Mutating a minibinder against a lipocalin-like protein

The target is a lipocalin-like domain-containing protein from Cytophagia.

Target sequence: MVKWQLIEMAGNMSDVPPQKGEDMSWQEYYTLQPDSTFTKVRKTDKKMVASGRYAFVKIEDEQYVEFTYDSPNEIIGSCYAEAKETLRLVNGKMFGTWQACDGPGLTYERVTVNCEE

Starting binder sequence: NNKEKEIEYLIEKYIKKLARFAKKNGKEGIAKKLEIFLFLLRRGEIPIEVVKKKLKEFAKSVGLEEFIKELSKVKTKEELEEVLKKMIKALQ

Modelled complex:
Amino acid sequence: MVKWQLIEMAGNMSDVPPQKGEDMSWQEYYTLQPDSTFTKVRKTDKKMVASGRYAFVKIEDEQYVEFTYDSPNEIIGSCYAEAKETLRLVNGKMFGTWQACDGPGLTYERVTVNCEE
Amino acid sequence: NNKEKEIEYLIEKYIKKLARFAKKNGKEGIAKKLEIFLFLLRRGEIPIEVVKKKLKEFAKSVGLEEFIKELSKVKTKEELEEVLKKMIKALQ
Repeated sequence: MVKWQLIEMAGNMSDVPPQKGEDMSWQEYYTLQPDSTFTKVRKTDKKMVASGRYAFVKIEDEQYVEFTYDSPNEIIGSCYAEAKETLRLVNGKMFGTWQACDGPGLTYERVTVNCEE
Repeated sequence: NNKEKEIEYLIEKYIKKLARFAKKNGKEGIAKKLEIFLFLLRRGEIPIEVVKKKLKEFAKSVGLEEFIKELSKVKTKEELEEVLKKMIKALQ
């Protein structure tokens, strides 16, 4: 089981610093299971949960993860018409692509379980 | 493979040419934005209104403002392909 925690939100204004920690508009994480299923949790004033399947893909020497949701939902952050997201994996971080169509720039970090690394 | 897939291929081809033009003319920021957008177009379906918005931003950035009204009138992928072709011709 691997957890990816949202650590940073960037807006569309390039000279405005990204929001971090409690300053972010919401809290969010993915939990990826060995059976290729995932859950995504977004916490605002309420908890929203969605699920589906994921796959790692390599495209032009870059690593990505693609999430395919079981159904359309409010916490999908992508430019696609389908219930789907594509995120880039770099050096223990995962970067959203929703920014390409004016969504927030979202950065996730892999969380180590139980403080042992 | 139907006619719609052929039109989608042409749209992607023309967007790639727009990105190449931007890069050749020192507009690397705009070129990079179009390349990321093109990458996503190849990974999934993007609503035509989102595609139109991105192309209008490109047109404004490279001095093709005459195409903004024409892009706004686009309702189908066929119409989008036609406008993209005209934009490519205007840049040559």

All structures and outcomes described here are computed predictions, plausible but untested by experiment.

The first candidate carries E45→K and I46→K in a binder loop, where E45 makes backbone hydrogen bonds to target A81 and E82, and I46 grazes target C79 and Y80. The model suggests that the pair leaves affinity far lower than before. No reliable bound arrangement emerges, so contacts cannot explain the loss. The starting design remains the parent sequence, which is replaced only when a candidate improves on it.

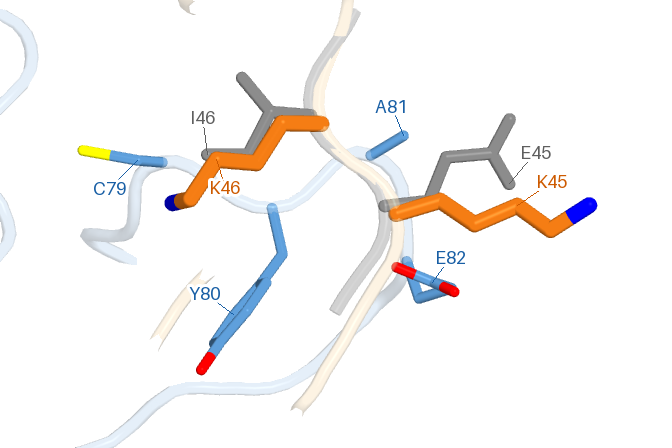
E45→K and I46→K near target C79, Y80, A81 and E82, with old side chains gray, new ones orange and target residues blue. Throughout, dashed lines are the polar contacts of just the one model drawn; the description keeps to bonds found in a majority of the models.

In the binder's second helix, F39→I changes a residue lying against target I59, Y64 and T86, and R42→Q changes one with no lasting partner. Predicted binding is enhanced. I39 rests on target I59, E60 and Y64, Q42 hydrogen bonds to that same E60, and binder I36 gains contact with target T97 and A100. A smaller hydrophobic residue may let the helix settle better, although either mutation could be responsible. Both enter the parent sequence.

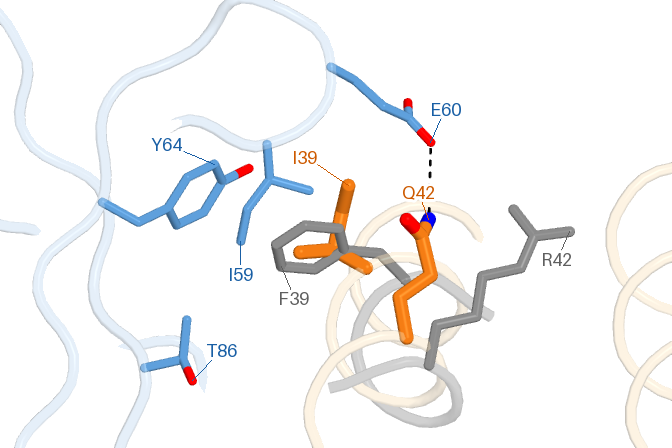
F39→I and R42→Q with target I59, E60, Y64 and T86.

The next mutations are L40→V and R43→Y. Binder L40 sits against target C79, Y80, T86 and T97, while R43 lies along target I59 and Y80, forms a salt bridge with E66 and has a backbone hydrogen bond to K84. Introduce both and the result is a steep decline in predicted binding. The complex becomes uncertain, perhaps partly because tyrosine cannot replace the salt bridge.

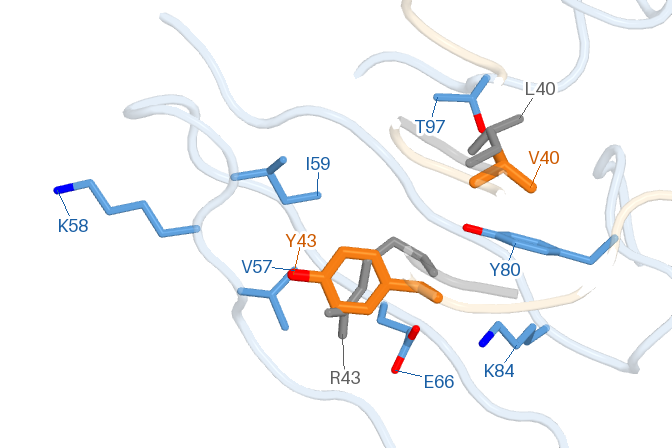
L40→V and R43→Y with target I59, E66, Y80 and T97.

R43→E and E57→K reverse two binder charges, the first paired with target E66 and the second close to the similarly charged target D102. Modelled against the target, this variant shows a large loss in affinity and no dependable placement. Repulsion between binder E43 and target E66 plausibly outweighs any relief at position 57.

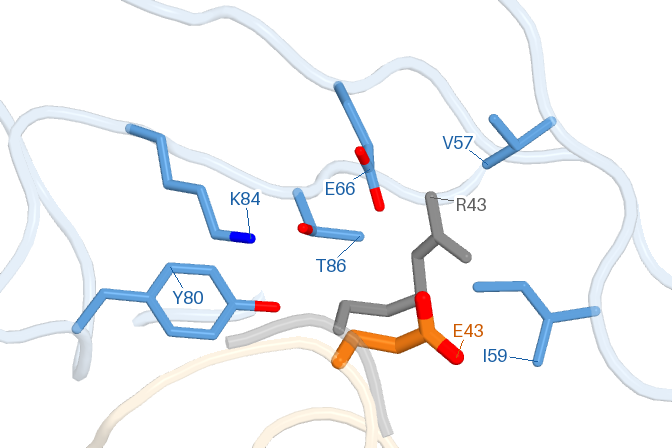
R43→E with target I59, E66, Y80 and K84.

L40→I alters the leucine on the target's C79 and Y80 patch, while G29→E and L91→V alter positions without steady target contact. Built from the parent sequence, this candidate is predicted to be the weaker binder. I40 gains a backbone hydrogen bond to target Y80 but leaves T86. Binder I36 also loses target A100, and binder K54 its salt bridge to target D102. These losses may matter, but cannot be traced to one mutation.

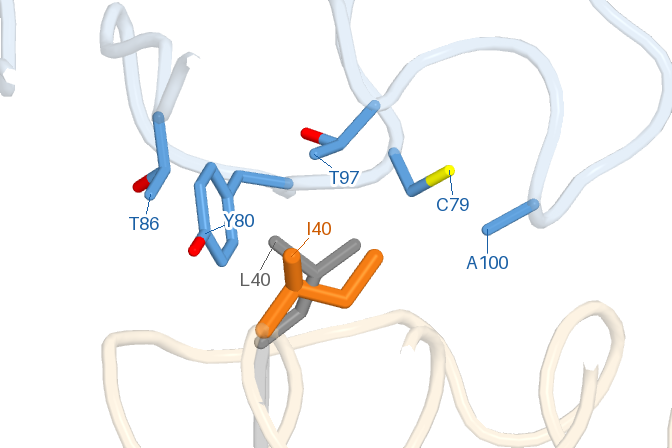
L40→I with target C79, Y80, T86 and T97.

G44→D, K53→H and K54→Y come together. Binder G44 skirts target Y80, E82 and K84; both lysines pair with target D102, and K54 also hydrogen bonds to the backbone of target A100. The model puts affinity far lower than before and cannot place the binder with confidence. Lost charge pairing and a crowded loop are both possible causes.

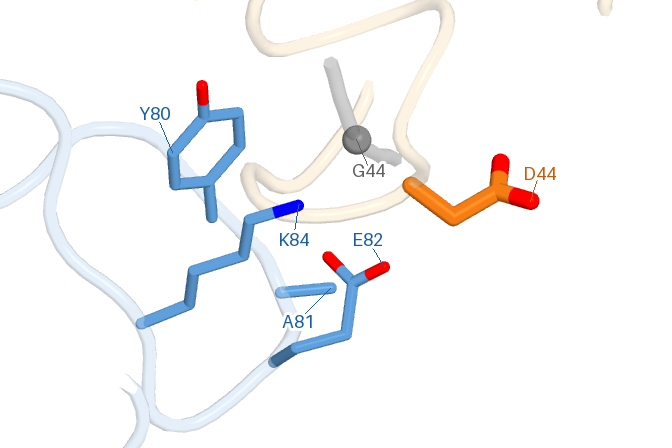
G44→D, overlaid on the parent sequence's pose, with target Y80, A81, E82 and K84.

Another candidate combines I39→V, G44→E and E45→D, at residues that respectively meet the target's I59 patch, skirt its K84 and hold its A81 and E82. Computed binding is greatly diminished. Although E44 forms a salt bridge with target K84, it also approaches the negative E82. D45 loses the backbone hydrogen bonds, V39 leaves target E60, and binder R43 releases target Y80 and K84. The new salt bridge apparently cannot compensate for a disturbed loop.

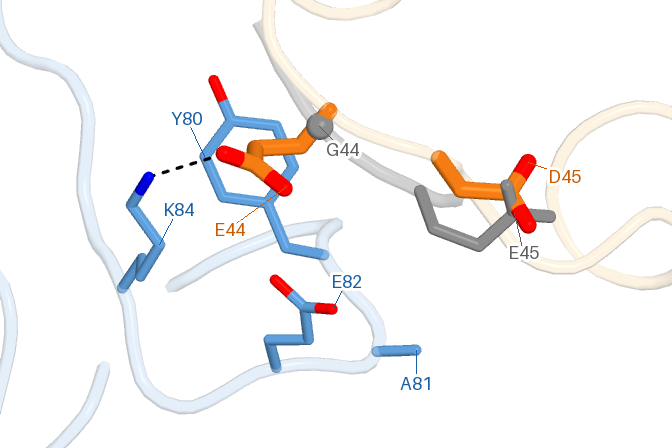
G44→E and E45→D with target Y80, A81, E82 and K84.

G44→K replaces the glycine beside target E82 and K84, and E57→L removes the acid near target D102. Together they bring a sharp decline in expected binding. No trustworthy complex is found, though the result fits the idea that position 44 has little room for a side chain of either charge.

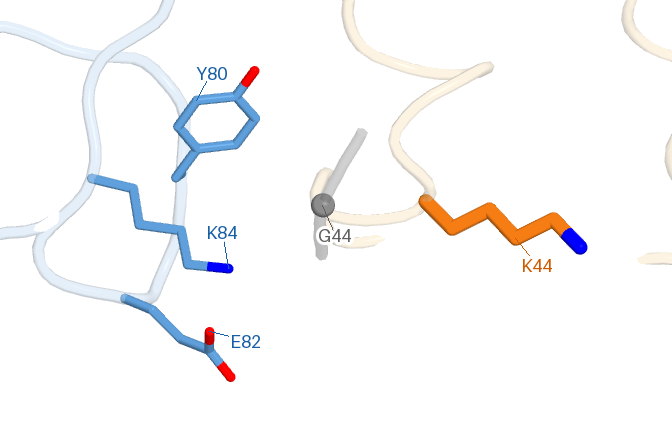
G44→K with target Y80, E82 and K84.

L40→Q makes the residue on target C79 and Y80 polar, and K54→Y replaces a partner of target A100 and D102. The variant shows a large computed loss in affinity. Q40 hydrogen bonds to target Y80 and T97, but Y54 only brushes A100, and binder I39 and Q42 both lose target E60. The new bonds may not repay the cost of burying an amide and giving up other contacts.

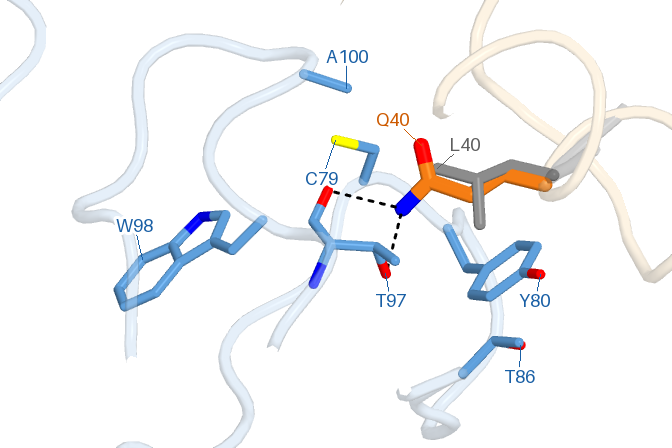
L40→Q with target C79, Y80, T86 and T97.

I36→K puts a charge where isoleucine meets target T97 and A100. It comes with R43→K and E45→D, which shorten the partners of target E66 and A81. This candidate is predicted to be much the weaker binder, with no well-defined position on the target. Burying lysine may be costly, or preserving charge at 43 and 45 may be insufficient without the original shapes.

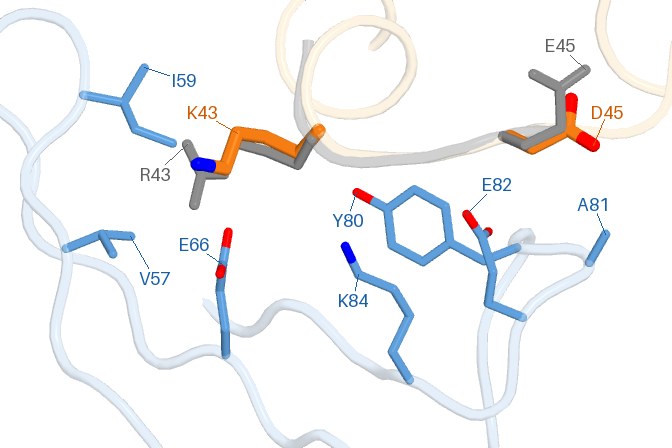
R43→K and E45→D with target E66, Y80, A81 and E82.

L40→I, E45→A and I46→V all face the target loop from C79 to E82, where L40 nestles, E45 hydrogen bonds and I46 makes light contact. The model suggests that they lower affinity. A45 keeps the backbone bonds, which need no glutamate side chain, but no longer packs against target A81, and I40 leaves target T86. Thinner packing is a possible explanation.

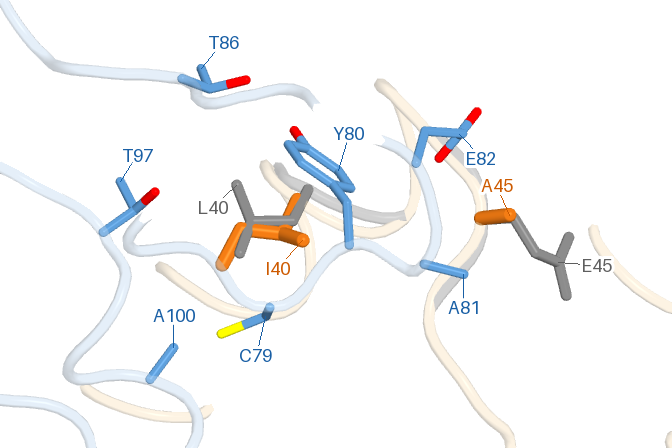
L40→I and E45→A with target Y80, A81, E82 and T86.

I39→T and L40→M change the neighbours covering the target's I59 and Y80 patches. Modelled binding is strongly diminished. T39 keeps target I59 and Y64 but loses E60, while M40 loses target T86 and adds a backbone hydrogen bond to Y80. Threonine's hydroxyl may suit a hydrophobic patch poorly, and flexible methionine may be costly to immobilize.

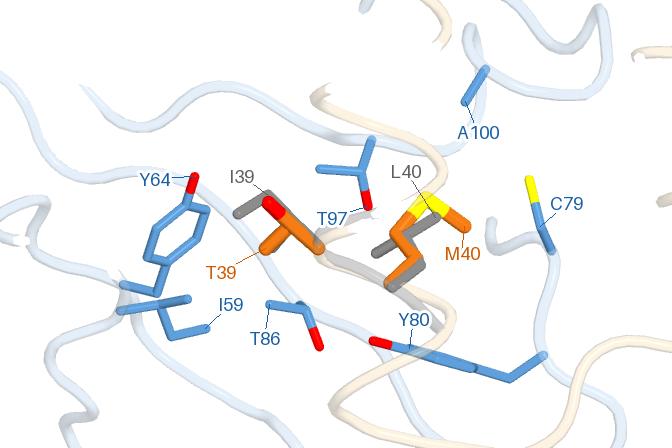
I39→T and L40→M with target I59, Y64, Y80 and T86.

I39→Q replaces the isoleucine on target I59, E60 and Y64, and I46→V trims one that grazes target C79 to A81. Introduce them and predicted binding falls steeply. The bound structure is unresolved, but a polar residue at 39 is again a reasonable suspect.

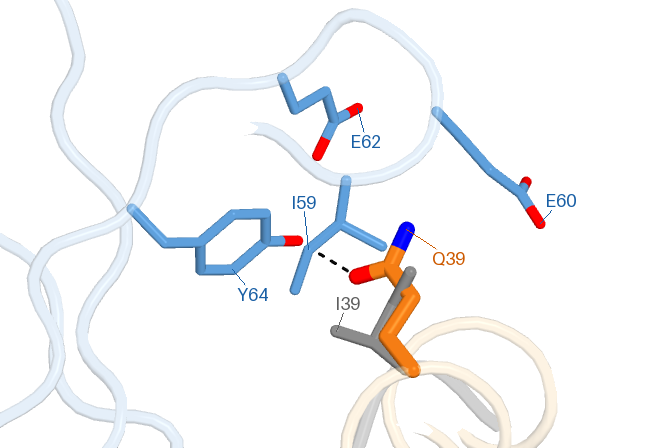
I39→Q with target I59, E60, E62 and Y64.

F37→L, L40→I and K54→Q follow. Binder F37 leans on target A100, L40 covers the target's Y80 patch, and K54 bonds to target A100 and D102. Modelled against the target, the variant shows a gain in affinity. L37 eases away from A100, I40 adds a backbone hydrogen bond to Y80, and Q54 hydrogen bonds to D102. Binder I46 now sits firmly against target C79 and Y80. Since L40→I also appears in poorer candidates, the gain probably depends on its companions or on the combination. All three enter the parent sequence.

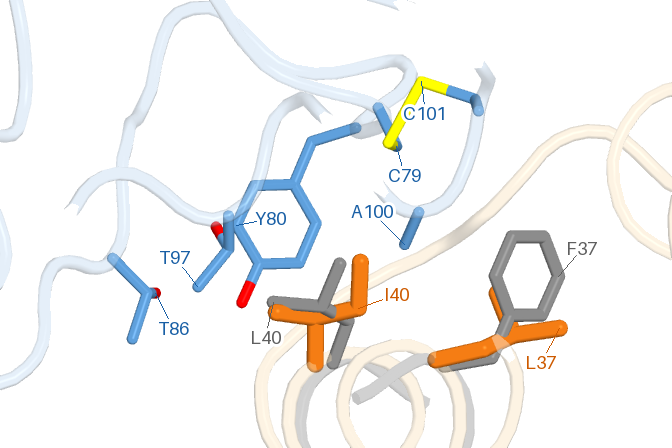
F37→L and L40→I with target C79, Y80, T97 and A100.

G29→E and A31→G alter second-helix positions that have no persistent target contact. Compared with the new parent sequence, the candidate is predicted to bind about equally well. E29 just reaches target N12, G31 stays clear, and binder I46 loses target C79. These positions seem peripheral, and neither mutation is kept.

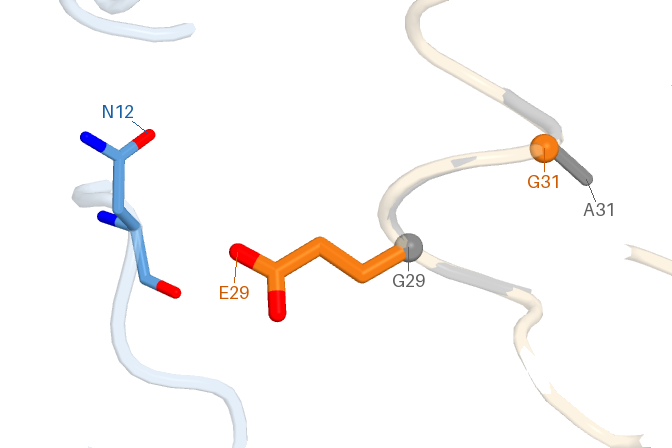
G29→E and A31→G with target N12.

In the binder's third helix, K53→R and Q54→M change a salt-bridge partner and a hydrogen-bond partner of target D102. The model suggests that affinity ends up lower. R53 retains the salt bridge, whereas M54 rests on target A100 instead, making the lost hydrogen bond the likelier cause.

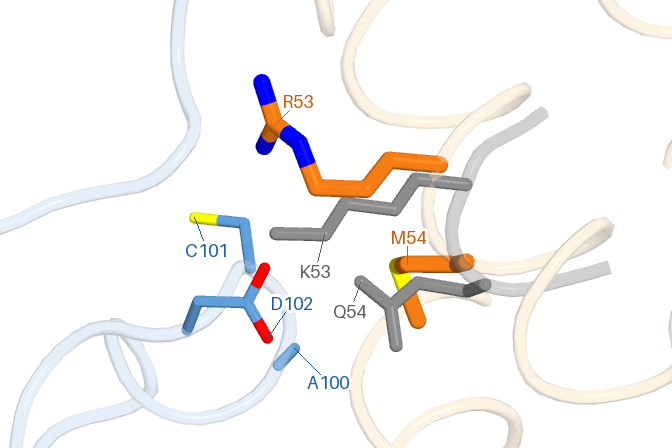
K53→R and Q54→M with target A100, C101 and D102.

E45→K and I46→V change the loop residues that bond to target A81 and E82 and press against target C79 and Y80. Predicted binding is roughly preserved. K45 keeps the backbone bonds and touches E82, while V46 retains only Y80. Binder I40 loses its hydrogen bond to target Y80, and binder Q54 gains one to target A100. This tolerance points to I46→K as the first candidate's main problem, although the parent sequences differ. Neither mutation is carried forward.

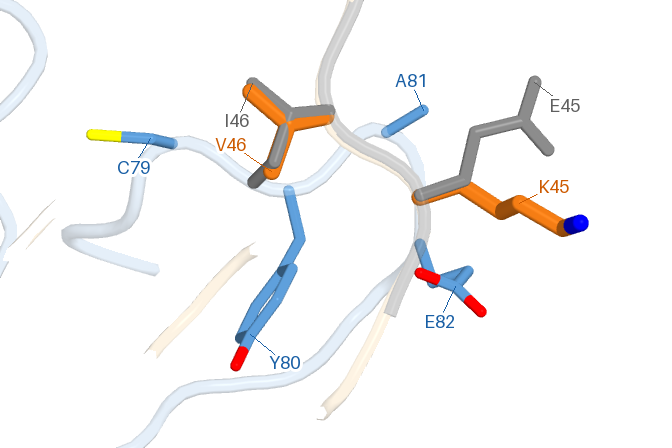
E45→K and I46→V with target C79, Y80, A81 and E82.

G44→R enlarges the glycine near target Y80, E82 and K84, and K53→N replaces the lysine paired with target D102. What follows is a large decline in computed binding. R44 forms salt bridges with target E66 and E82 but approaches the positive K84. Binder R43 and E45 lose their backbone bonds to target K84 and A81, and N53 has no steady partner. Once more, a side chain at 44 appears to unsettle its neighbours.

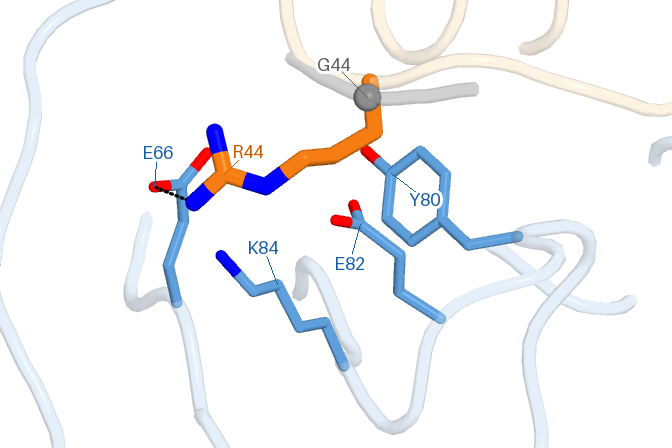
G44→R with target E66, Y80, E82 and K84.

P47→E replaces the loop proline resting on target A81, and Q54→M removes the amide bonded to target D102. This variant shows a large predicted loss in affinity. E47 still meets A81 and M54 lies on target A100, so contacts alone do not explain the size of the drop. Proline's rigidity may help hold the loop in shape.

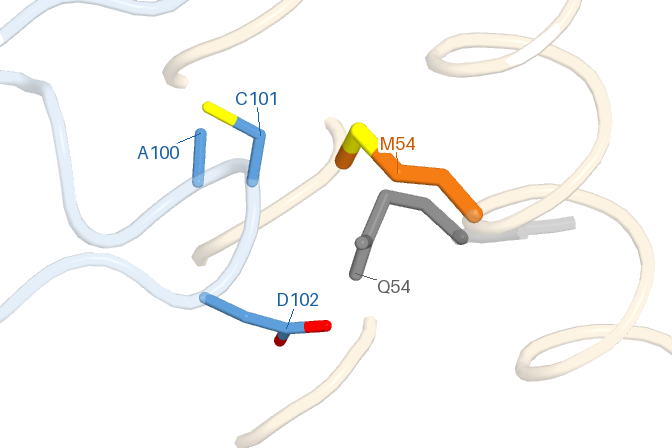
Q54→M with target A100, C101 and D102.

The best design carries F37→L, F39→I, L40→I, R42→Q and K54→Q. It is predicted to bind far better than the starting design, and its interface is modelled with confidence.

Final binder sequence: NNKEKEIEYLIEKYIKKLARFAKKNGKEGIAKKLEILLIILQRGEIPIEVVKKQLKEFAKSVGLEEFIKELSKVKTKEELEEVLKKMIKALQ

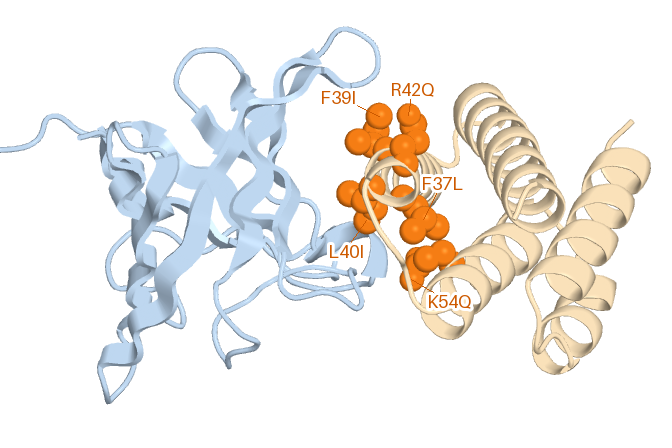
The final complex, with the target pale blue, the binder pale orange and side chains that differ from the start as orange spheres.

Because every candidate combines mutations, preferences at single positions remain inferences. The predictions favor a helix bearing aliphatic side chains: binder I36 on target T97, Q99 and A100, I39 on target I59 and Y64, and I40 on target C79, Y80 and T97, with I40 favored only alongside binder L37 and Q54. Polar partners surround this core. Binder Q42 hydrogen bonds to target E60, R43 pairs with target E66, and binder K33, K53 and Q54 engage target D102.

In the binder loop, the predictions favor glycine at 44, a hydrophobic residue at 46 and proline at 47, with glutamate or lysine at 45 presenting its backbone to target A81 and E82. They disfavor polar residues at 39 and 40, lysine at 36 or 46, replacing R43, adding a charged side chain at 44, aspartate at 45, and giving up polar contacts with target D102.